Designing a binder for a mixed patch on a lipoyl-binding domain

The target is a lipoyl-binding domain-containing protein from Alkalihalophilus, and the patch considered here poses a mixed chemical problem. Tyr27 and Trp29 offer aromatic surface, while Val31, Met34 and Pro44 form a greasy stretch. Around them sit charged and polar groups: Lys16, Glu28, Glu41, Ser42 and His46. A binder has to cover the greasy part without leaving the polar groups poorly matched. Everything described here, structures and outcomes alike, comes from a structure prediction model rather than from experiment, and may not reflect real binding.

Target sequence: MRMVREISSPCNGYIKNILVNRDDYVYEWQVLMMVQNETGESIPIHLSSSGYIDSLKVNIDKYIEKDTLIGHLVEDTLPCGSD

The starting design is a 94-residue helical minibinder.

Starting binder sequence: SEDERLAREVIERVIKSEKEREKLINFFKSDPEARSMLVDHVREAPHMSKKGIGSESFQDKIMIKAEAKGVDDILIARFLNNLLKFLREIFFHQ

Here is the predicted structure of the unmutated complex.
Amino acid sequence: MRMVREISSPCNGYIKNILVNRDDYVYEWQVLMMVQNETGESIPIHLSSSGYIDSLKVNIDKYIEKDTLIGHLVEDTLPCGSD
Amino acid sequence: SEDERLAREVIERVIKSEKEREKLINFFKSDPEARSMLVDHVREAPHMSKKGIGSESFQDKIMIKAEAKGVDDILIARFLNNLLKFLREIFFHQ
């Protein structure tokens, strides 16, 4: 059984770059996107879970708020401690 | 030095563009602390779990140092992603 995780923004800002595509497999802490925050700093979006990108709901230059839904990840069936 | 040689080899394996390689090589030359962090992470990778190779602390610290030196943030993020994939392939074949 697989869990679906929401991908959300850690800050207010603009999507600066998207480093993954739908259906890509991603690893824990892999940088998925870069957000430029209100002070001009680039903040990475990553998750502690691995799995497949199920959807991405944003495009480059879109303004987003902290905790806005960006997309979904379908987690692997082997959560913590996977070999 | 051996650390500089290892850092260069890693960069050449994970980044294909000569221009981008040069930028990363120069960054790690200019910041011995960042270079040591990279080399240490690579040397410890065989002793880590598959999940442990992806390290928030390592990636965040490298990105902060790169920003301080004016390195393009997209380039360093791509390097870190490619490094993660490379280390998992090399040491875990998965």
């Amino acid at each position: 059984m697989r869990m679906v995780r929401e991908i959300s923004s850690p800050c207010n800002g603009y999507i600066k770059n998207i480093l993954v595509n739908r259906d890509d497999y991603v690893y824990e802490w892999q940088v998925l996107m870069m957000v430029q925050n209100e002070t001009g700093e680039s903040i990475p979006i990553h998750l502690s879970s691995s799995g497949y990108i199920d959807s991405l709901k944003v495009n480059i230059d879109k303004y987003i708020e902290k905790d806005t839904l960006i997309g979904h990840l379908v987690e692997d069936t082997l959560p913590c401690g996977s070999d | 030095s051996e650390d500089e040689r290892l850092a260069r080899e890693v960069i050449e394996r994970v980044i294909k563009s000569e221009k981008e390689r040069e930028k990363l090589i120069n960054f790690f030359k200019s910041d011995p602390e960042a270079r040591s962090m990279l080399v240490d992470h690579v040397r410890e990778a065989p002793h880590m779990s598959k999940k442990g190779i992806g390290s928030e602390s390592f990636q965040d610290k490298i990105m902060i140092k790169a920003e301080a030196k004016g390195v393009d943030d997209i380039l360093i993020a791509r390097f870190l992603n490619n490094l993660l994939k490379f280390l998992r392939e090399i040491f875990f074949h998965q």

In its modelled complex, two binder helices and one loop do most of the work. On helix 4, Glu56 and Gln59 lie against the target's Trp29, with Glu56 also reaching His46, and Met63 covers Met34 and Pro44. On helix 5, Asp73 forms a salt bridge with Lys16 and a hydrogen bond to Ser42, Ile74 sits on Asn17 and Met34, and Ala77 meets Val31. Further along, Asn81 hydrogen-bonds to the backbone of Val31, Leu84 and Lys85 touch Tyr27, and Arg88 pairs with Glu28. In the loop before helix 4, Lys51 also sits against Glu28. This design is the first current lead.

The first candidate carries G54H/Q94H. It is predicted to be tolerated, ranking about level with the starting design, which remains the current lead. Gly54, in the loop before helix 4, only grazes Glu28 and Trp29; His54 settles more fully against Tyr27 and Glu28. At the chain's end, residue 94 goes from a slight touch on Tyr27 to no steady contact. Meanwhile Glu56 loses His46, Asn81 loses its packing against Val31, and Leu84 loses Gln30. The gain at 54 may simply be offset by these losses.

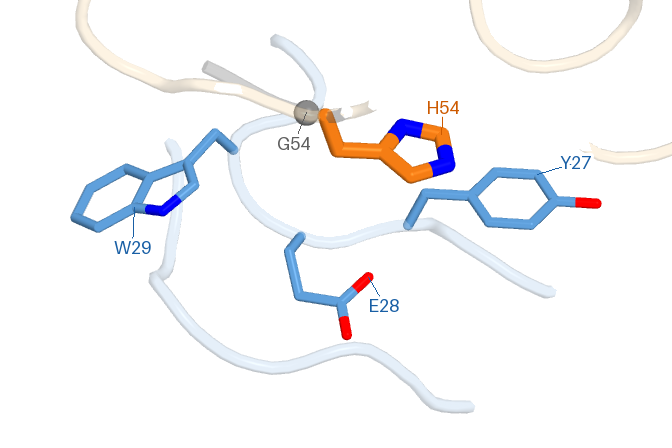
Close-up of G54H near the target's Tyr27, Glu28 and Trp29, with the old side chain in gray, the new one in orange and the target's residues in blue. In every panel, a dashed line is a polar contact in that particular model; a bond that most other predictions lack is treated as absent in the text.

The next candidate combines K23A/E67K/I74T. It is a poorer predicted binder than the starting design, which stays the current lead. Lys23, on helix 2, has no steady contact to lose, and Glu67, on helix 4, only brushes Glu41. Ile74 is the substantial contact, covering Asn17 and Met34 from helix 5. The model does not place this candidate confidently, so its new contacts cannot be read. One possible reason is that threonine, more polar than isoleucine, suits the neighborhood of Met34 less well, but the three mutations are not separated.

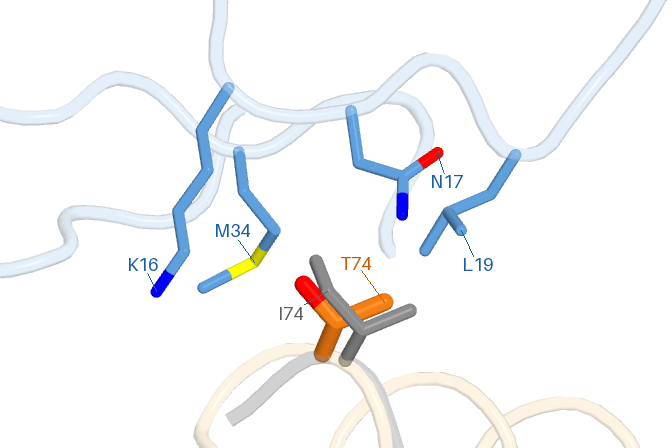
Close-up of I74T with the target's Lys16, Asn17, Leu19 and Met34.

K51G/L84F comes next, again built on the starting design. This pair underperforms in silico, and the current lead is unchanged. Before the change, Lys51 in the loop lies beside Glu28, and Leu84 on helix 5 covers Tyr27 and Gln30. Afterwards the model offers no dependable placement. Glycine has no side chain with which to answer the negative charge of Glu28, which may contribute; what phenylalanine does at 84 cannot be told apart from it.

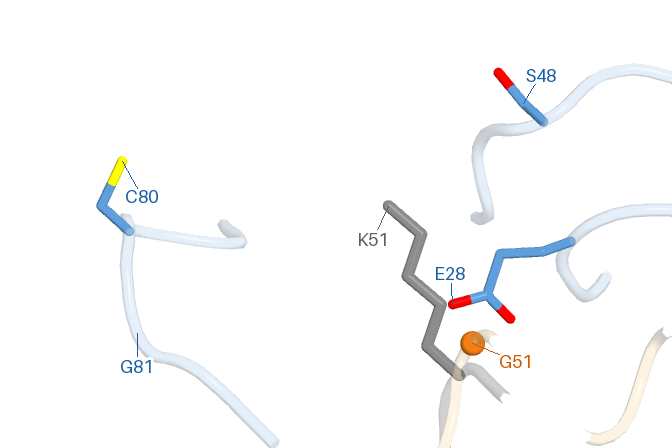
Close-up of K51G with the target's Glu28, Ser48, Cys80 and Gly81.

Another candidate brings together Q59N/I74V/L84Y. By a wide margin it outperforms the starting design in silico, and it becomes the current lead, so all three mutations are carried forward. On helix 4, Gln59 had only lain against Trp29; Asn59 hydrogen-bonds to the backbone of Trp29 and to the side of His46 as well as resting against it. On helix 5, Val74 keeps Asn17 but gives up Met34, and Tyr84 trades its contacts with Tyr27 and Gln30 for a light touch on Trp29. Elsewhere, Lys50 reaches Tyr27, Lys51 forms a salt bridge with Glu28 and Met63 gains Val31, while Lys85 leaves Tyr27. Asparagine keeps glutamine's amide on a shorter side chain, which may fit better here, though the trio shares the credit.

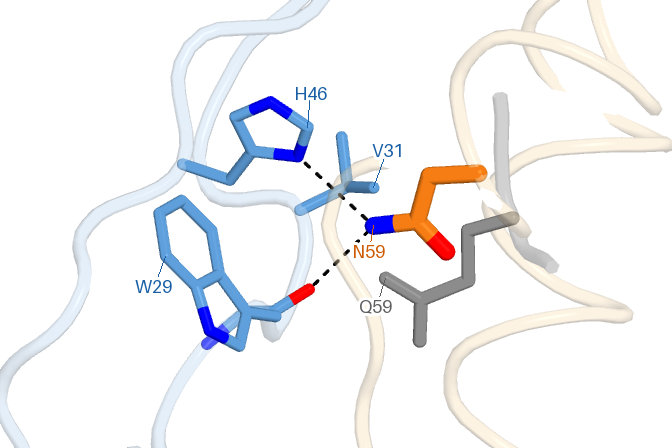
Close-up of Q59N with the target's Trp29, Val31 and His46.

On this new lead, one candidate introduces S55A/E67M/N81Y. The combination is computed to be strongly unfavorable, and the current lead stays. Ser55 touches Trp29 only lightly, and Glu67 skims Gly40, Glu41 and Ser42. Asn81 is more deeply involved, lying on Gln30 and Val31 and hydrogen-bonding to the backbone of Val31. With the confident placement gone, no replacement contacts can be described. Tyrosine is much larger than asparagine and lacks its amide, a plausible but unisolated cause.

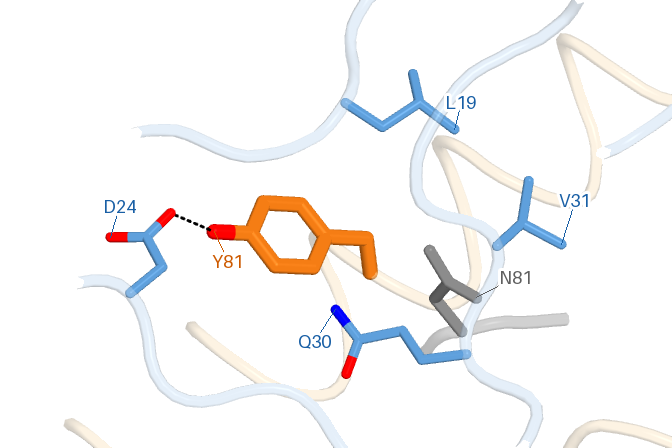
Close-up of N81Y with the target's Leu19, Asp24, Gln30 and Val31.

G54W/E67Y/V74S follows, also made on the current lead. It is much less likely to bind, by the model, and is not carried forward. Gly54 and Glu67 make only light contacts, with Glu28 and Trp29 in one case and Gly40, Glu41 and Ser42 in the other. Val74 sits firmly on Asn17. The candidate has no trustworthy modelled pose. Serine is smaller and more polar than valine, so it may give up useful greasy surface at 74, but two bulky aromatics arrive at the same time.

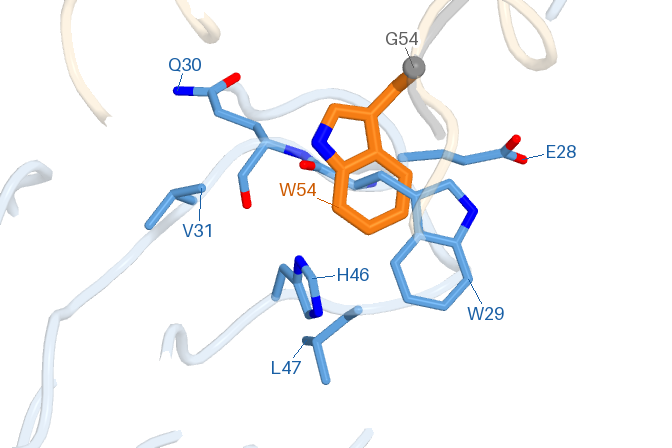
Close-up of G54W laid onto the earlier design's pose, with the target's Glu28, Trp29, Gln30, Val31, His46 and Leu47.

With N59R/D60L, two neighbors on helix 4 change together. The pair is predicted to be severely damaging, and the current lead holds. Asn59 supplies the hydrogen bonds to Trp29's backbone and to His46, while Asp60 makes slight contact with Pro44 and His46. The model cannot settle the altered complex. Arginine is longer than asparagine and charged, so it may not fit the same space; leucine also removes the acidic group beside His46.

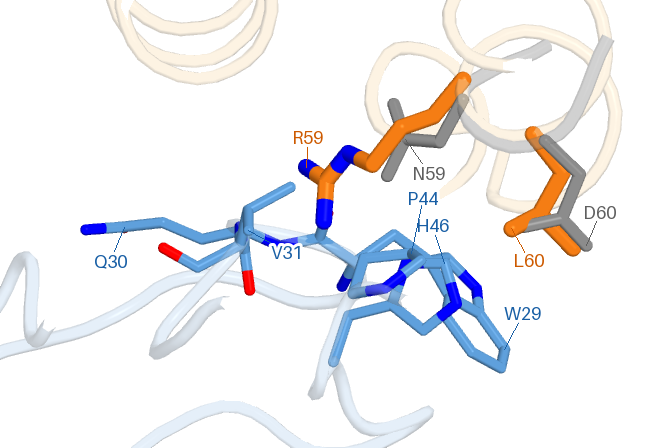
Close-up of N59R and D60L laid onto the earlier design's pose, with the target's Trp29, Gln30, Val31, Pro44 and His46.

The same helix is altered by E56K/D60F. This candidate is a far poorer predicted binder than the current lead, which is kept. Here the contacts can be followed. Lys56 still lies against Trp29 but no longer reaches His46, and Phe60 now covers His46. Asn59 loses both its hydrogen bond to His46 and its packing there. Tyr84 gains Tyr27 and Arg88 gains the target's Tyr25, while Lys50 leaves Tyr27. The bulk of phenylalanine may displace Asn59 from His46, although lysine at 56 is present too.

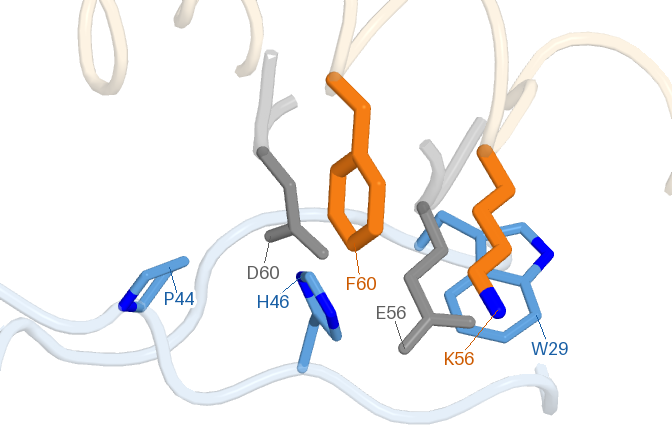
Close-up of E56K and D60F with the target's Trp29, Pro44 and His46.

K50P/M63F pairs a loop mutation with one on helix 4. It is computed to be favorable, a clear step up, and becomes the current lead with both mutations carried forward. Pro50 loses the contact Lys50 had with Tyr27. Phe63 covers the same three residues Met63 did: Val31, Met34 and Pro44. The contact list therefore does not explain the gain. It does show that an aromatic ring can fill this greasy spot.

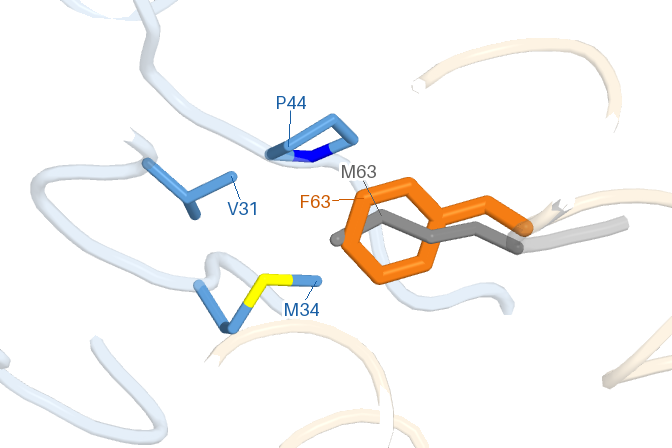
Close-up of M63F with the target's Val31, Met34 and Pro44.

Next, S55E/E67D/R88Y is made on that lead. The model ranks it far below the current lead, which does not change. Ser55 has a light touch on Trp29, Glu67 sits near the like-charged Glu41, and Arg88 on helix 5 lies against Tyr27. No reliable new arrangement emerges. E67D leaves the negative charge near Glu41 in place, and S55E adds another acid to the loop. The contacts do not show which of the three matters most.

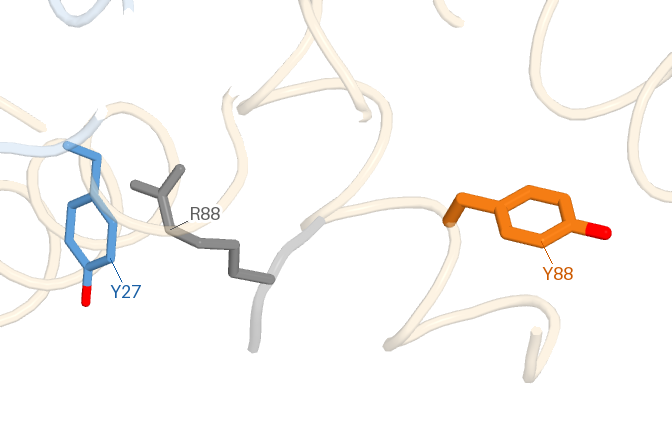
Close-up of R88Y laid onto the earlier design's pose, with the target's Tyr27.

N59L/V74D/Y84R changes one position on helix 4 and two on helix 5. It is predicted to be badly damaging, so the current lead remains. Asn59 had its hydrogen bonds to Trp29's backbone and His46, Val74 its packing on Asn17, and Tyr84 a faint touch on Trp29. The modelled complex is no longer confident. Leucine cannot make side-chain hydrogen bonds, so those of Asn59 would be lost, but two new charges enter alongside it.

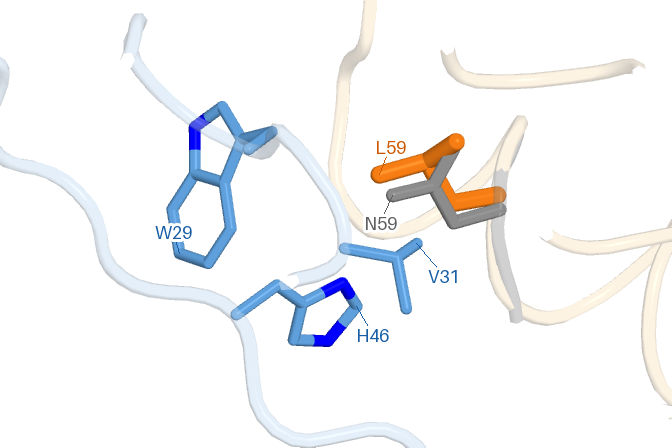
Close-up of N59L laid onto the earlier design's pose, with the target's Trp29, Val31 and His46.

In S55I/F63L/D73Q, the loop and both interface helices change. This trio underperforms heavily in silico and is set aside. Phe63 had covered Val31, Met34 and Pro44. Asp73 had rested on Lys16, Met34 and Ser42, with a salt bridge to Lys16 and a hydrogen bond to Ser42. Once again the new pose is too uncertain to interpret. Leucine offers less surface than phenylalanine, and glutamine is longer than aspartate; either misfit could contribute.

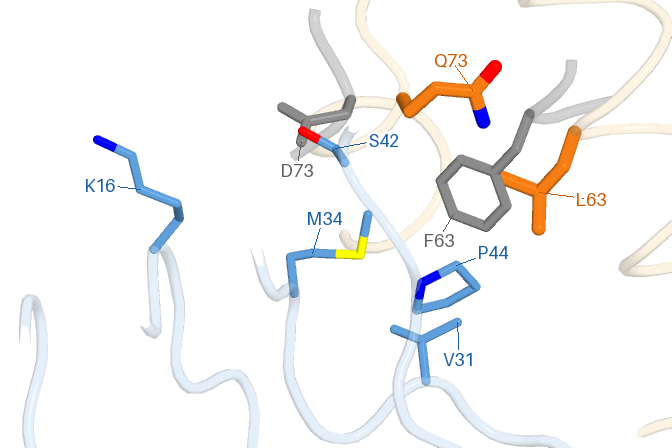
Close-up of F63L and D73Q with the target's Lys16, Val31, Met34, Ser42 and Pro44.

K51P/R88F is the next pair on the same lead. By the model it is much less likely to bind, and the current lead stays in place. In this lead, Lys51 forms a salt bridge with the target's Asp76, hydrogen-bonds to the backbone of Leu78 and lies against Cys80. Pro51 sits on Glu28 and Ser50 instead, while Phe88 stays on Tyr27 just as Arg88 did. Proline cannot replace lysine's positive charge, a likely part of the loss, though removing the charge at 88 may count as well.

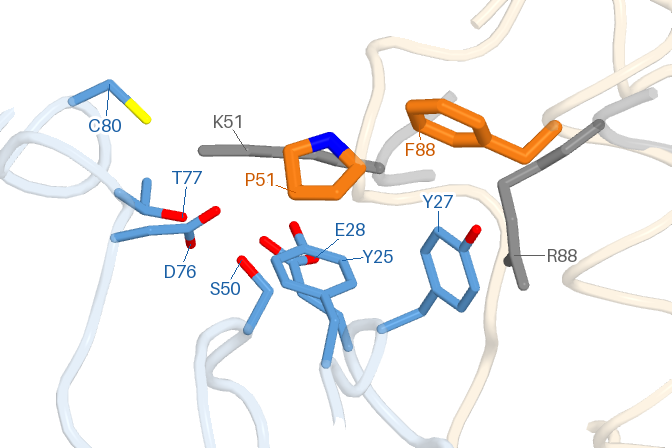
Close-up of K51P and R88F with the target's Tyr25, Tyr27, Glu28, Ser50, Asp76, Thr77 and Cys80.

S49V/N59P joins a loop mutation to one on helix 4. The pair is computed to be highly unfavorable, and the current lead is retained. Ser49 has no steady contact with the target, whereas Asn59 holds Trp29's backbone and His46. The model finds no convincing pose for the changed design. Proline has no amide side chain to make Asn59's hydrogen bonds, and it often disrupts helices, so N59P is the likelier culprit.

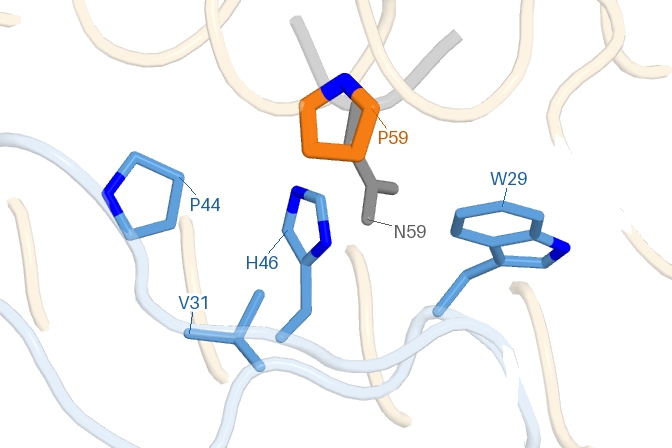
Close-up of N59P with the target's Trp29, Val31, Pro44 and His46.

The candidate N59D/F63W/A77Y alters three contact positions at once. It falls far behind the current lead as a predicted binder and is dropped. Asn59 and Phe63 hold the contacts already described, and Ala77 on helix 5 lies against Val31 and Met34. Confidence in the placement is lost. Tryptophan and tyrosine both add bulk where the helices meet the greasy patch, which may crowd it, while aspartate swaps Asn59's amide for a charge.

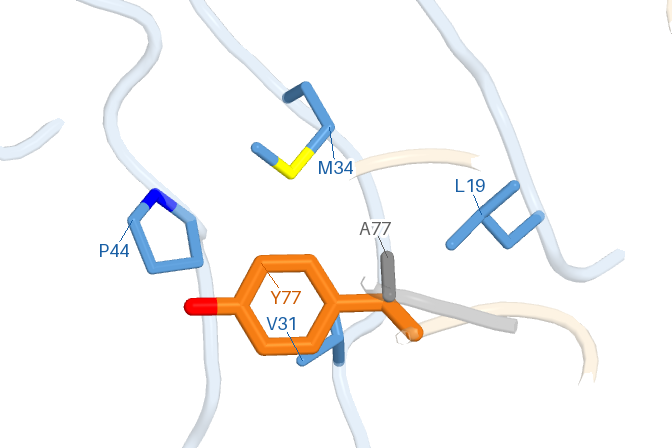
Close-up of A77Y with the target's Leu19, Val31, Met34 and Pro44.

N59R/F63K/R78N revisits two of those positions and adds one on helix 5. It is predicted to be very damaging, and the current lead is unaffected. Besides the established contacts of Asn59 and Phe63, Arg78 contributes only a glancing touch on Leu19. The new pose cannot be trusted. Lysine puts a positive charge where Phe63 met Val31, Met34 and Pro44, a poor match for greasy surface, but the effect of N59R is mixed in.

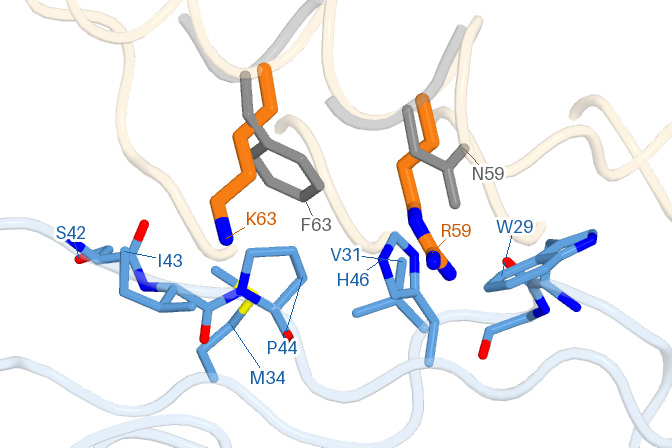
Close-up of N59R and F63K laid onto the earlier design's pose, with the target's Trp29, Gln30, Val31, Met34, Ser42, Ile43, Pro44 and His46.

E56K/D73S puts one mutation on each interface helix. It is a better predicted binder, clearly though not hugely, and becomes the current lead with both mutations kept. Lys56 rests on Trp29 as Glu56 did. Ser73 gives up the salt bridge and the packing on Lys16 and Met34, but hydrogen-bonds to both Lys16 and Ser42. Asp60 gains a hydrogen bond to His46. Serine's small, polar side chain seems to suit this spot, though the contacts do not fully explain the gain.

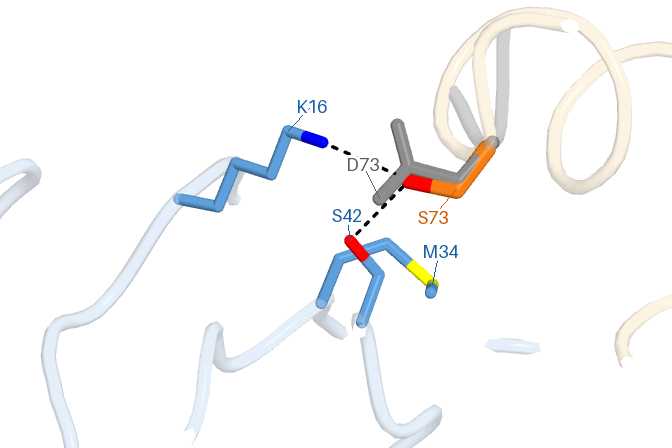
Close-up of D73S with the target's Lys16, Met34 and Ser42.

K56E/A77I returns glutamate to position 56 and enlarges the side chain at 77. The model ranks it far lower, and the current lead stays. Lys56 had lain on Trp29, and Ala77 on Val31 and Met34. No confident arrangement replaces them. Since earlier leads carried Glu56, the extra bulk of isoleucine is the more likely problem, though Glu56 has not been tried alone beside Ser73.

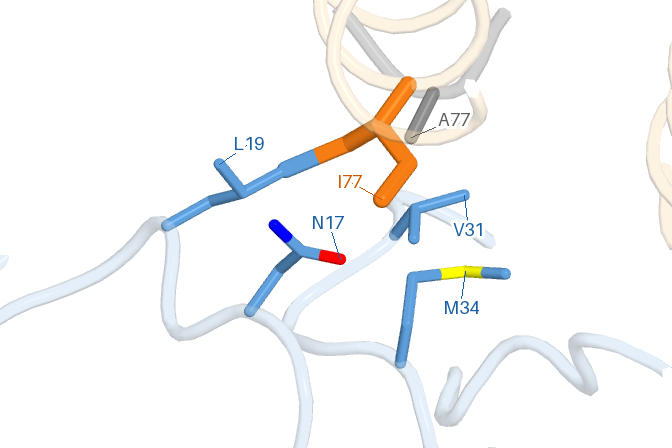
Close-up of A77I with the target's Asn17, Leu19, Val31 and Met34.

P50L/G54Q changes two positions in the loop before helix 4. It is computed to be strongly unfavorable, and the current lead is kept. Leu50 makes a faint contact with Tyr27, Gln54 a fuller one, and Val74 gains Met34. Yet Asn59 loses its hydrogen bond to His46 and its packing there, and Asp60 loses its hydrogen bond to the same residue. The added loop contacts do not appear to make up for losing the polar grip on His46.

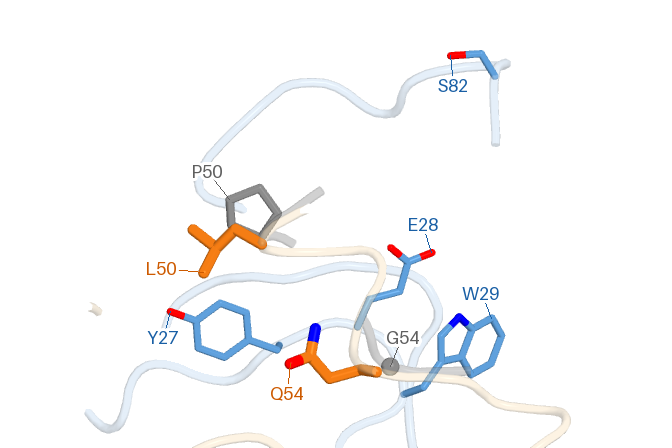
Close-up of P50L and G54Q with the target's Tyr27, Glu28, Trp29 and Ser82.

The overall best design is therefore the lead that came from E56K/D73S. Relative to the start it carries K50P/E56K/Q59N/M63F/D73S/I74V/L84Y, and it is predicted to be a far better binder than the starting design.

Final binder sequence: SEDERLAREVIERVIKSEKEREKLINFFKSDPEARSMLVDHVREAPHMSPKGIGSKSFNDKIFIKAEAKGVDSVLIARFLNNLYKFLREIFFHQ

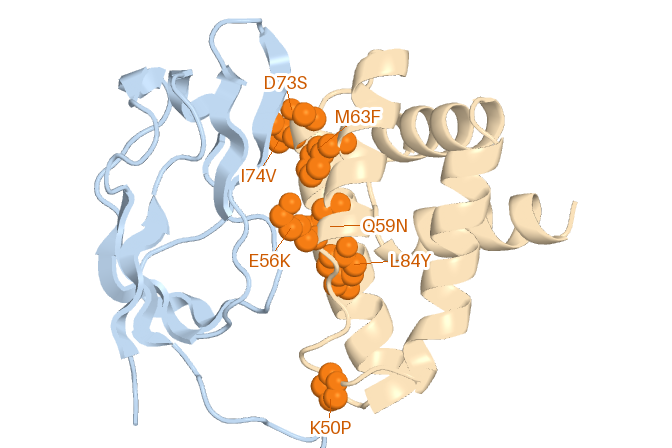
The whole final complex, with the target in pale blue, the binder in pale orange, and the side chains that differ from the start shown as orange spheres.

What this target wants, as far as the predictions go, is a greasy center with precise polar contacts around it. At 59 they favor asparagine, whose side chain reaches both the backbone of Trp29 and His46. Arginine, leucine, proline and aspartate all come out far worse there, though always with other mutations. Asp60 beside it adds a hydrogen bond to His46, and neither leucine nor phenylalanine is favored in its place.

At 63, phenylalanine is favored against Val31, Met34 and Pro44, while leucine, tryptophan and lysine appear only in losing combinations. Across from it, Ala77 should stay small: both larger replacements, tyrosine and isoleucine, sit in candidates ranked far lower. Val74 suits a modest greasy side chain, and the more polar threonine, serine and aspartate all fall in poorer candidates. Serine at 73 can serve Lys16 and Ser42 without a charge, whereas the longer glutamine is not supported.

Toward the edge, the predictions favor keeping Asn81 for the backbone of Val31 and Arg88 on Tyr27, where tyrosine and phenylalanine both fare badly in company. Lysine at 56 works against Trp29. The loop is harder to read: Lys51 changes partners between models, but neither glycine nor proline is favored there, and extra contact from position 54 has brought no gain. The main things to avoid are bulk at 77, charge at 63, and any change that costs the polar contacts with His46. Most of these mutations were modelled in groups, so each lesson is a well-supported guess rather than an isolated effect.